Nanobody variants against an Imm33 domain protein

The target is the Immunity protein Imm33 domain-containing protein from Eubacteriales.

Target sequence: MNNFGFVLATKMLVDGKRKVRYMYHEETDNPQDSGWRFFCGDEDDEYVNNPDNIAIYDINTILDIDKSILPYLDSATGTAFEREDENSTFIVSPDFNPDGEEG

Starting nanobody, numbered sequentially along the chain: QVQLVESGGGLVQAGGSLRLSCAASGFTIIYFPVYWYRQAPGKEREWVAAIRSLFGSTRYADSVKGRFTISRDNAKNTVYLQMNSLKPEDTAVYYCNVRLEYGARGKSEYWGQGTQVTVSA

The two are predicted to dock like this:
């Protein structure tokens, strides 16, 4: 994937080498930012509210941890995927509205 | 705990300007989008503007485009709404809103108490 751009993920996911259980693709105006965001499913509000707990990564760092995300990476912006556990198939998350424009 | 506090509202003549502030505490505003909404008496709450995570790209409702500017000061953990060329139709309570999005059960939404903007003819 040439010029995929960087992604965001929690340090819980990356440092813990935990599979992705929630991910979404949001629009960006910076071509260096892919707009992909990855979470392992064990985060809570306190954890994600701490800026030291989220970081910028190369997509291959995430793929080395969880190759199951690969078929989803061509999905359009405005799409989110969730699964109940790391062995489940992802489904489209029904309540994702990252920009609030339709409100 | 997350708190959002709006300020800067008031009474202004049509054609005037106001700057609203949304001061955040209990989280850092860089990794999740922040929104401004408004609600006029007897109407539903409507979206006004958004500033996205990280690089702060911005979006506006058509009714305010070119007149309102959303911005963020990360050092002050504060989002602003600069409102120029105000019209009586802009009269409303203005709310800031942040949405945390990190899981199927990790969809937290926080609202401020709102600040009144009144634009007289």
């Amino acid at each position: 994937m040439n010029n995929f751009g960087f992604v965001l993920a929690t340090k819980m996911l990356v440092d813990g080498k935990r599979k992705v259980r929630y991910m979404y693709h949001e629009e960006t105006d910076n071509p260096q930012d892919s707009g992909w965001r990855f979470f392992c499913g064990d985060e809570d509000d306190e954890y994600v509210n701490n800026p030291d707990n989220i970081a910028i990564y190369d997509i291959n760092t995430i793929l080395d941890i969880d190759k199951s995300i690969l078929p989803y990476l061509d999905s359009a912006t405005g799409t989110a995927f969730e699964r109940e556990d790391e062995n489940s198939t992802f489904i489209v998350s029904p309540d994702f509205n990252p920009d609030g424009e339709e409100g | 705990q997350v708190q959002l506090v709006e300020s800067g509202g008031g009474l202004v003549q049509a054609g005037g300007s106001l700057r609203l502030s949304c001061a955040a505490s209990g989280f850092t505003i860089i990794y999740f989008p922040v929104y401004w909404y408004r609600q006029a008496p007897g109407k539903e709450r409507e979206w006004v503007a958004a500033i996205r995570s990280l690089f702060g790209s911005t979006r506006y409702a058509d009714s305010v485009k070119g007149r309102f500017t959303i911005s963020r000061d990360n050092a002050k953990n504060t989002v602003y709404l600069q409102m120029n060329s105000l019209k009586p139709e802009d009269t409303a309570v203005y709310y800031c809103n942040v949405r945390l999005e990190y899981g199927a059960r990790g969809k937290s939404e926080y609202w401020g108490q709102g600040t009144q903007v009144t634009v007289s003819a």

Every structure and binding outcome here comes from computation, not from experiment.

Problem: Are Y102A and G103A predicted to make this binder stickier to the target?

Solution: No, far less sticky. In the binder's CDR3 loop, Y102 lies against target F39, E43, D44, D45 and V48 and hydrogen-bonds to D45, while G103 only grazes target Y22. The variant has no reliable placement, plausibly because the ring is gone, though losing glycine may also matter.

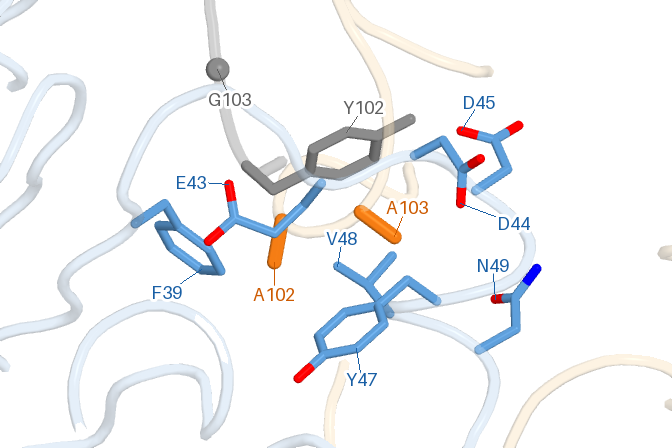
Y102A and G103A overlaid on the earlier pose, with old side chains gray, new ones orange and target residues, including F39, D45 and V48, blue. These views use one predicted model apiece and draw its polar contacts as dashes; some don't hold up in repeat predictions, and the text doesn't count them.

Problem: Do E101Y and S108R make this a weaker binder in the model?

Solution: Yes, much weaker. In CDR3, E101 hydrogen-bonds to target Y22, and S108 to target D45. No dependable complex emerges after the swaps. Arginine complements aspartate in charge but may be too long here.

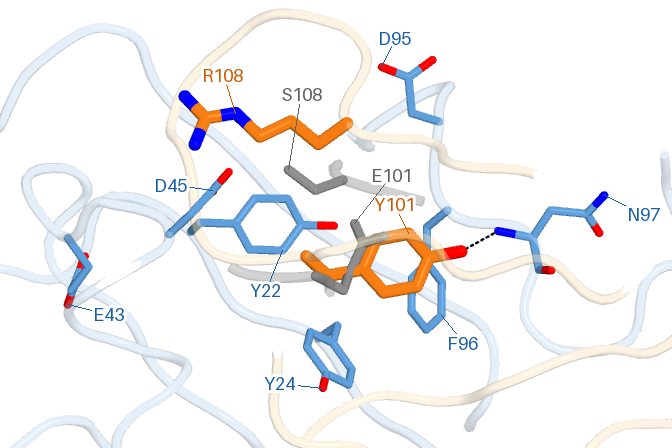
E101Y and S108R near target Y22, Y24, D45 and F96.

Problem: Are G103D and A104D expected to increase affinity?

Solution: No, a large decrease is expected. Binder A104 rests against target E82, so added negative charge may be repelled, and replacing G103 may strain the loop. The variant's position on the target is uncertain.

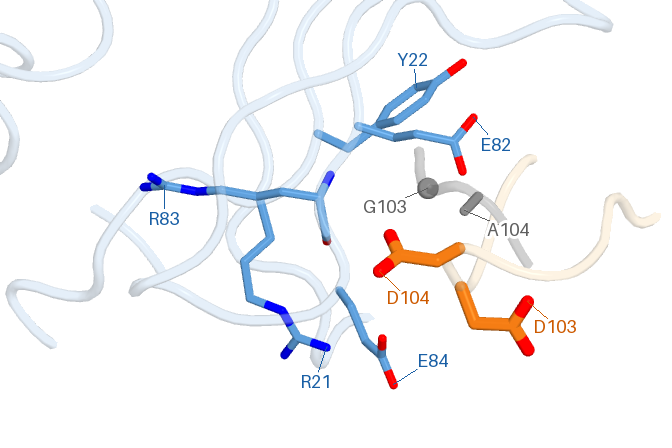
G103D and A104D overlaid on the earlier pose, near target Y22, E82 and E84.

Problem: How does the Y102Q, G103F and A104I variant stack up against the best design so far on predicted binding?

Solution: Far behind it, with no convincing bound arrangement. The ring that meets target F39 and V48 disappears while two small CDR3 neighbours become bulky, and either change could upset the fit.

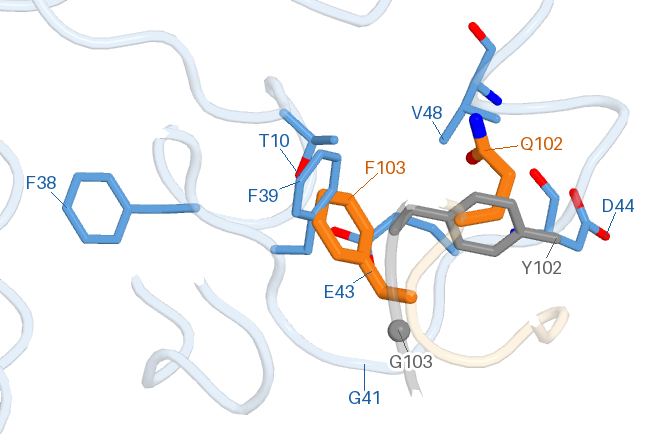
Y102Q and G103F overlaid on the earlier pose, near target F39, E43 and V48.

Problem: True or false: the P33K and Y102R variant is predicted to bind less tightly than the best design so far.

Solution: True, far less tightly, and it cannot be placed with confidence. P33 in CDR1 only brushes target P98 but may shape its own loop. Arginine at binder position 102 probably replaces the ring poorly, despite the acidic surroundings.

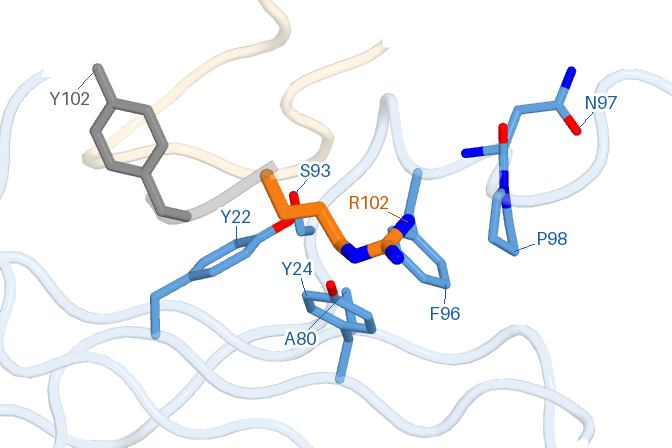
Y102R overlaid on the earlier pose, with target Y22, Y24 and F96.

Problem: Are T28S, E101Y and A104P predicted to make the binder stickier?

Solution: Yes, stickier, and all are carried forward. Binder Y101 gives up the hydrogen bond to target Y22 but keeps contact with Y22, Y24 and F96 and bonds to the N97 backbone. A ring plausibly suits this aromatic patch, which casts suspicion on S108R in the earlier pairing. Binder P104 still meets target E82, and binder S28 still meets target P51, though its backbone bond to N49 is lost. No single swap can be credited.

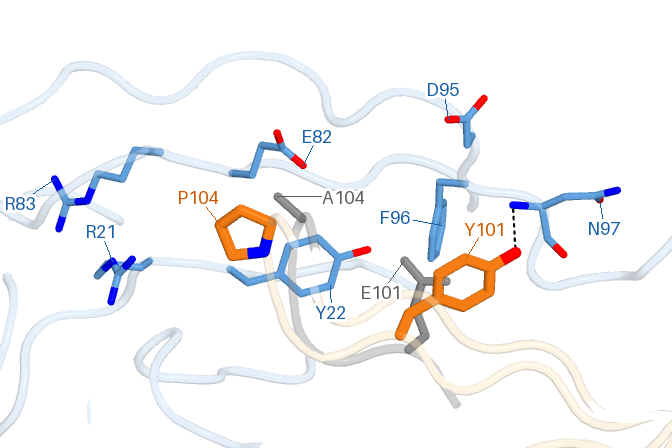
E101Y and A104P near target Y22, E82, F96 and N97.

Problem: Do K107F and S108I make this a weaker binder in the model?

Solution: Yes, far weaker. Binder K107 forms a salt bridge with target E82 and hydrogen bonds with S93 and the P94 backbone, while binder S108 bonds to target D45. Greasy side chains cannot supply these links, and no reliable complex emerges.

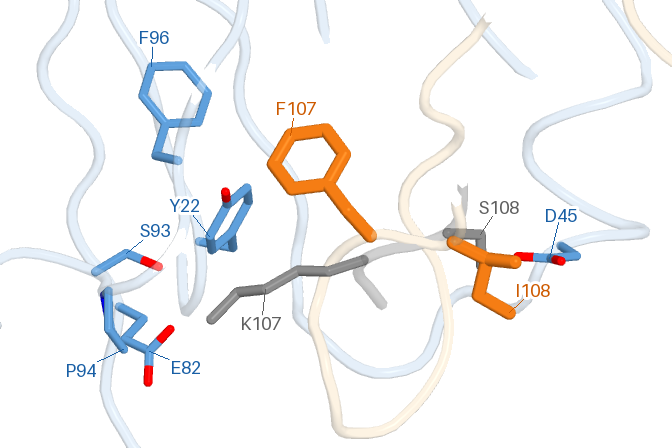
K107F and S108I overlaid on the earlier pose, near target D45, E82 and S93.

Problem: Are R52S and G106R expected to increase affinity?

Solution: Yes, an increase is expected, and both are kept. In CDR2, position 52 trades salt bridges with target E27 and D99 for contact with E26, and nearby binder S57 gains hydrogen bonds to target T28 and D29. In CDR3, R106 bonds to the backbone of target G41 and E43, where glycine has no steady partner. Together these gains apparently outweigh the losses.

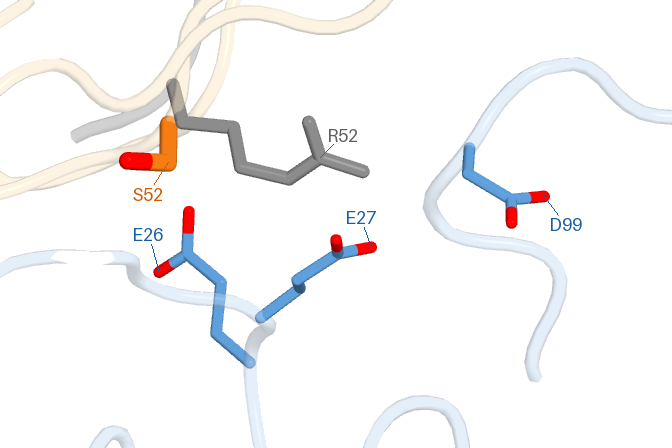
R52S near target E26, E27 and D99.

Problem: How does the Y31V and Y102V variant compare with the best design so far on predicted binding?

Solution: Far behind it. In CDR1, V31 keeps target P51 and I54 but loses L8 and the hydrogen bond to the I54 backbone. Binder V102 no longer reaches target D44 or D45. Valine seems too short to cover these surfaces.

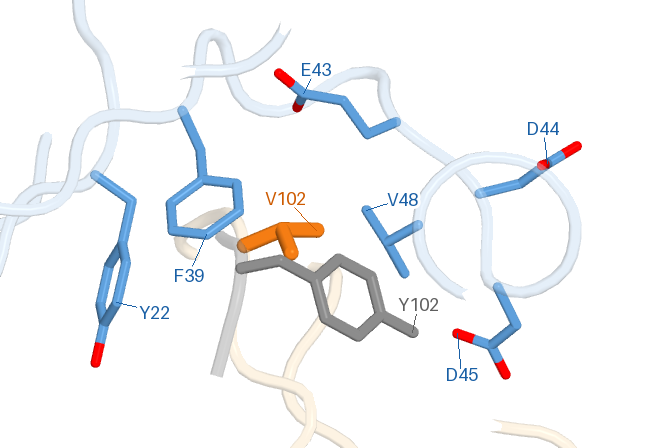
Y102V near target F39, D44, D45 and V48.

Problem: True or false: the I30E variant is predicted to bind less tightly than the best design so far.

Solution: False; predicted binding is roughly equal, and the swap is not kept. I30 in CDR1 only skims target L8, and glutamate finds no lasting partner, suggesting a peripheral position.

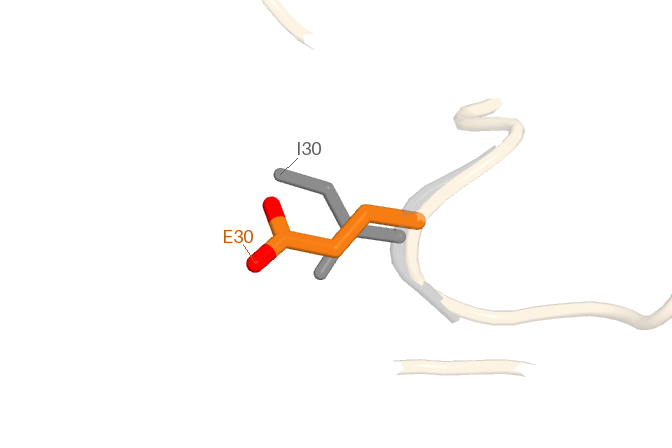
I30E, with no target residue close enough to draw.

Problem: Are K107Q and Y110D predicted to make the binder stickier?

Solution: No, much less sticky. Binder K107 now forms a salt bridge and a hydrogen bond with target D95, which glutamine hardly reaches. Binder Y110 lightly touches target D45 and N49, whereas aspartate makes no steady contact, and binder S108 loses its bond to D45. A more negative loop probably suits this acidic surface poorly.

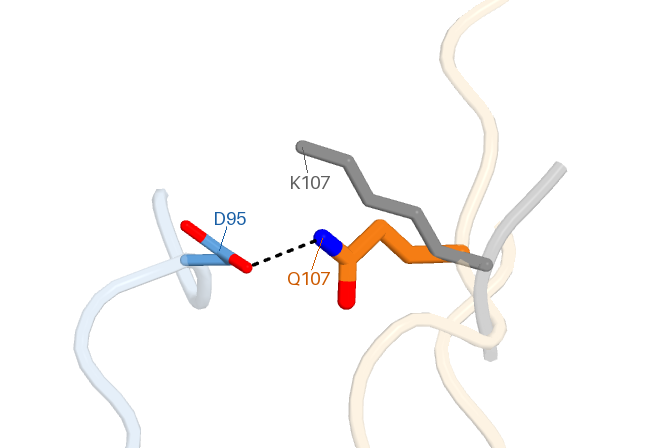
K107Q beside target D95.

Problem: Do S53N and L54A make this a weaker binder in the model?

Solution: Yes, far weaker, with no trustworthy placement. In CDR2, S53 hydrogen-bonds to target E26 and R37, and L54 nestles against target L8, D33 and I56. Asparagine may disturb those bonds, while alanine offers less surface.

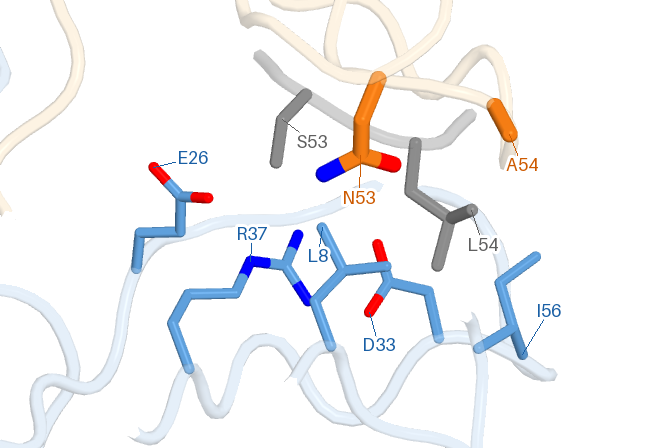
S53N and L54A near target L8, E26, R37 and I56.

Problem: Is G26P expected to increase affinity?

Solution: Yes, an increase is expected, and the swap stays. Like glycine, proline at this CDR1 position scarcely touches the target. However, binder F27 gains a backbone-to-backbone hydrogen bond with target N49, so proline may hold the loop in a useful shape. Target D45 also gains a bond from binder Y110 and loses one from Y102.

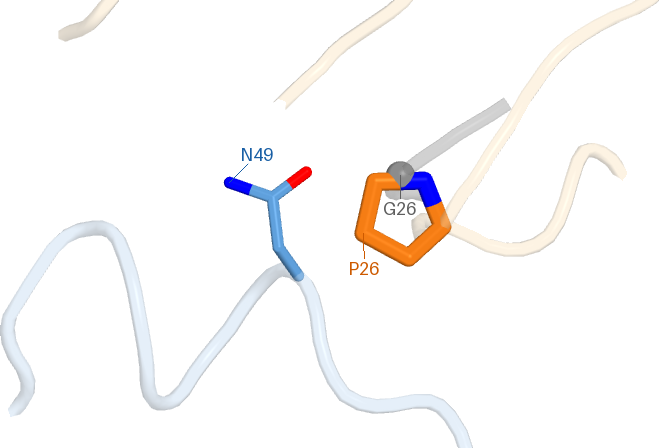
G26P beside target N49.

Problem: How does the S52Y and Y102F variant stack up against the best design so far on predicted binding?

Solution: Ahead of it, and both swaps are kept. Binder Y52 reaches target E27 as well as E26. Binder F102 covers the same patch around target F39 and V48 without tyrosine's bond to the D45 backbone, suggesting that the ring matters more than the hydroxyl. Either swap could be responsible for the gain.

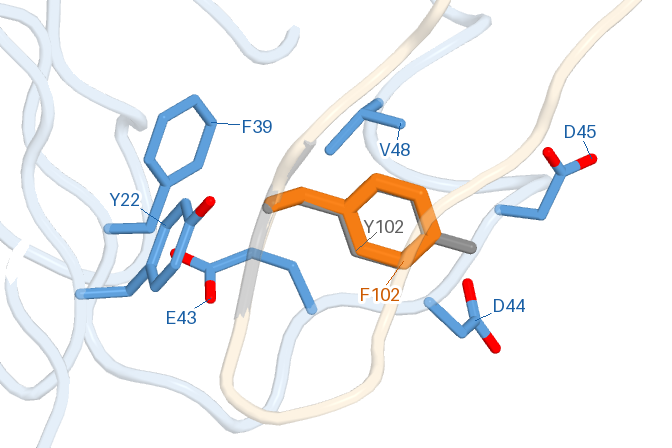
Y102F near target F39, D45 and V48.

Problem: True or false: the Y52P and K107I variant is predicted to bind less tightly than the best design so far.

Solution: True, much less tightly, and no dependable complex emerges. The swaps remove the ring lying on target E26 and E27 and the lysine that bonds to the backbone of target D95. Proline may also distort CDR2.

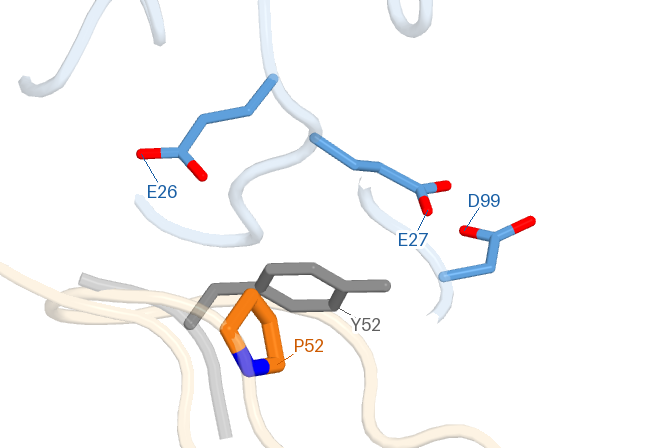
Y52P near target E26, E27 and D99.

Problem: Is S53G predicted to make the binder stickier?

Solution: No, far less sticky. This swap alone leaves the binder without a reliable placement. Serine's side-chain hydrogen bonds to target E26 and R37 probably anchor CDR2, although glycine's flexibility could contribute to the loss.

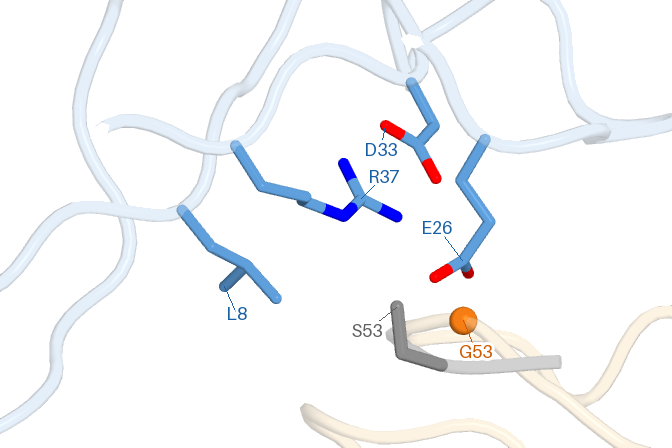
S53G overlaid on the earlier pose, near target E26 and R37.

Problem: Do F102Y and G103S make this a weaker binder in the model?

Solution: Yes, weaker. Binder Y102 regains hydrogen bonds to target D45, and binder S103 meets target G41. Yet binder Y101 loses target Y24 and its bond to the N97 backbone, so the new contacts may come at the cost of shifting the loop.

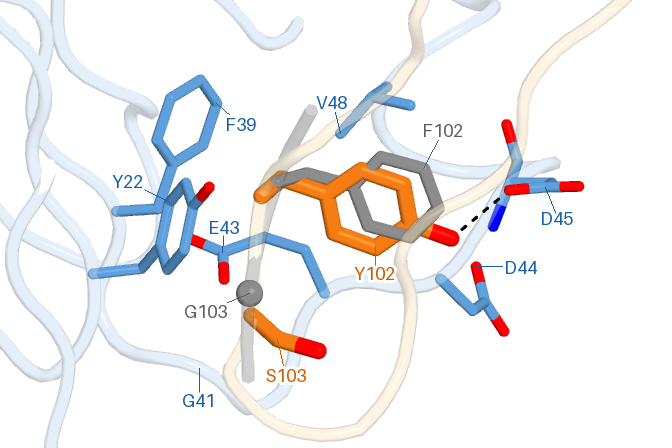
F102Y and G103S near target F39, G41 and D45.

Problem: Are Y31V and G103I expected to increase affinity?

Solution: No, a large decrease is expected, with an uncertain bound position. Valine removes the ring spanning target L8, P51 and I54, and isoleucine may crowd the spot where glycine grazes target Y22.

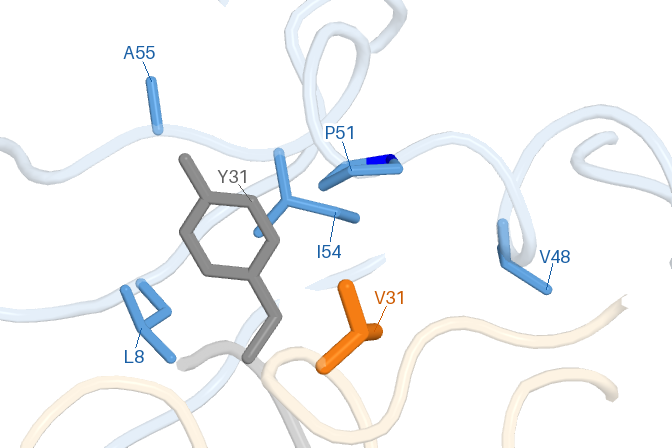
Y31V overlaid on the earlier pose, near target L8, P51 and I54.

The best design overall carries G26P, T28S, R52Y, E101Y, Y102F, A104P and G106R. It is predicted to bind far better than the starting nanobody, with a confidently modelled interface.

Final sequence: QVQLVESGGGLVQAGGSLRLSCAASPFSIIYFPVYWYRQAPGKEREWVAAIYSLFGSTRYADSVKGRFTISRDNAKNTVYLQMNSLKPEDTAVYYCNVRLYFGPRRKSEYWGQGTQVTVSA

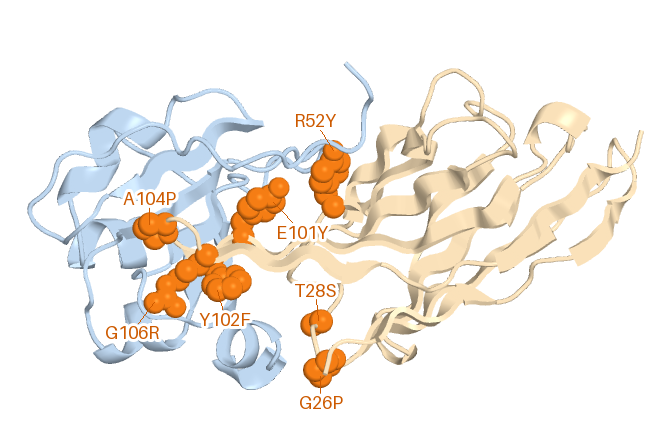
The final complex, with the target pale blue, the binder pale orange and side chains that differ from the start as orange spheres.

The predictions favor aromatic binder side chains on three target patches: Y31 on L8, P51 and I54; Y101 on Y22, Y24 and F96; and F102 on F39, V48 and their acidic neighbours. They also favor small hydrogen-bonding residues, with binder S53 facing target E26 and R37 and binder S108 facing target D45. Long, basic R106 and K107 let the binder reach the target's backbone, while its Y52 covers target E26 and E27. Proline is favored at binder position 26 and accommodated at 104.

The predictions argue against losing the binder's rings at 31 and 102, replacing S53 or G103, adding acidic residues to CDR3, or making 107 and 108 greasy. Of these preferences, only those at 26 and 53 rest on single swaps; the rest are inferred from swaps made together.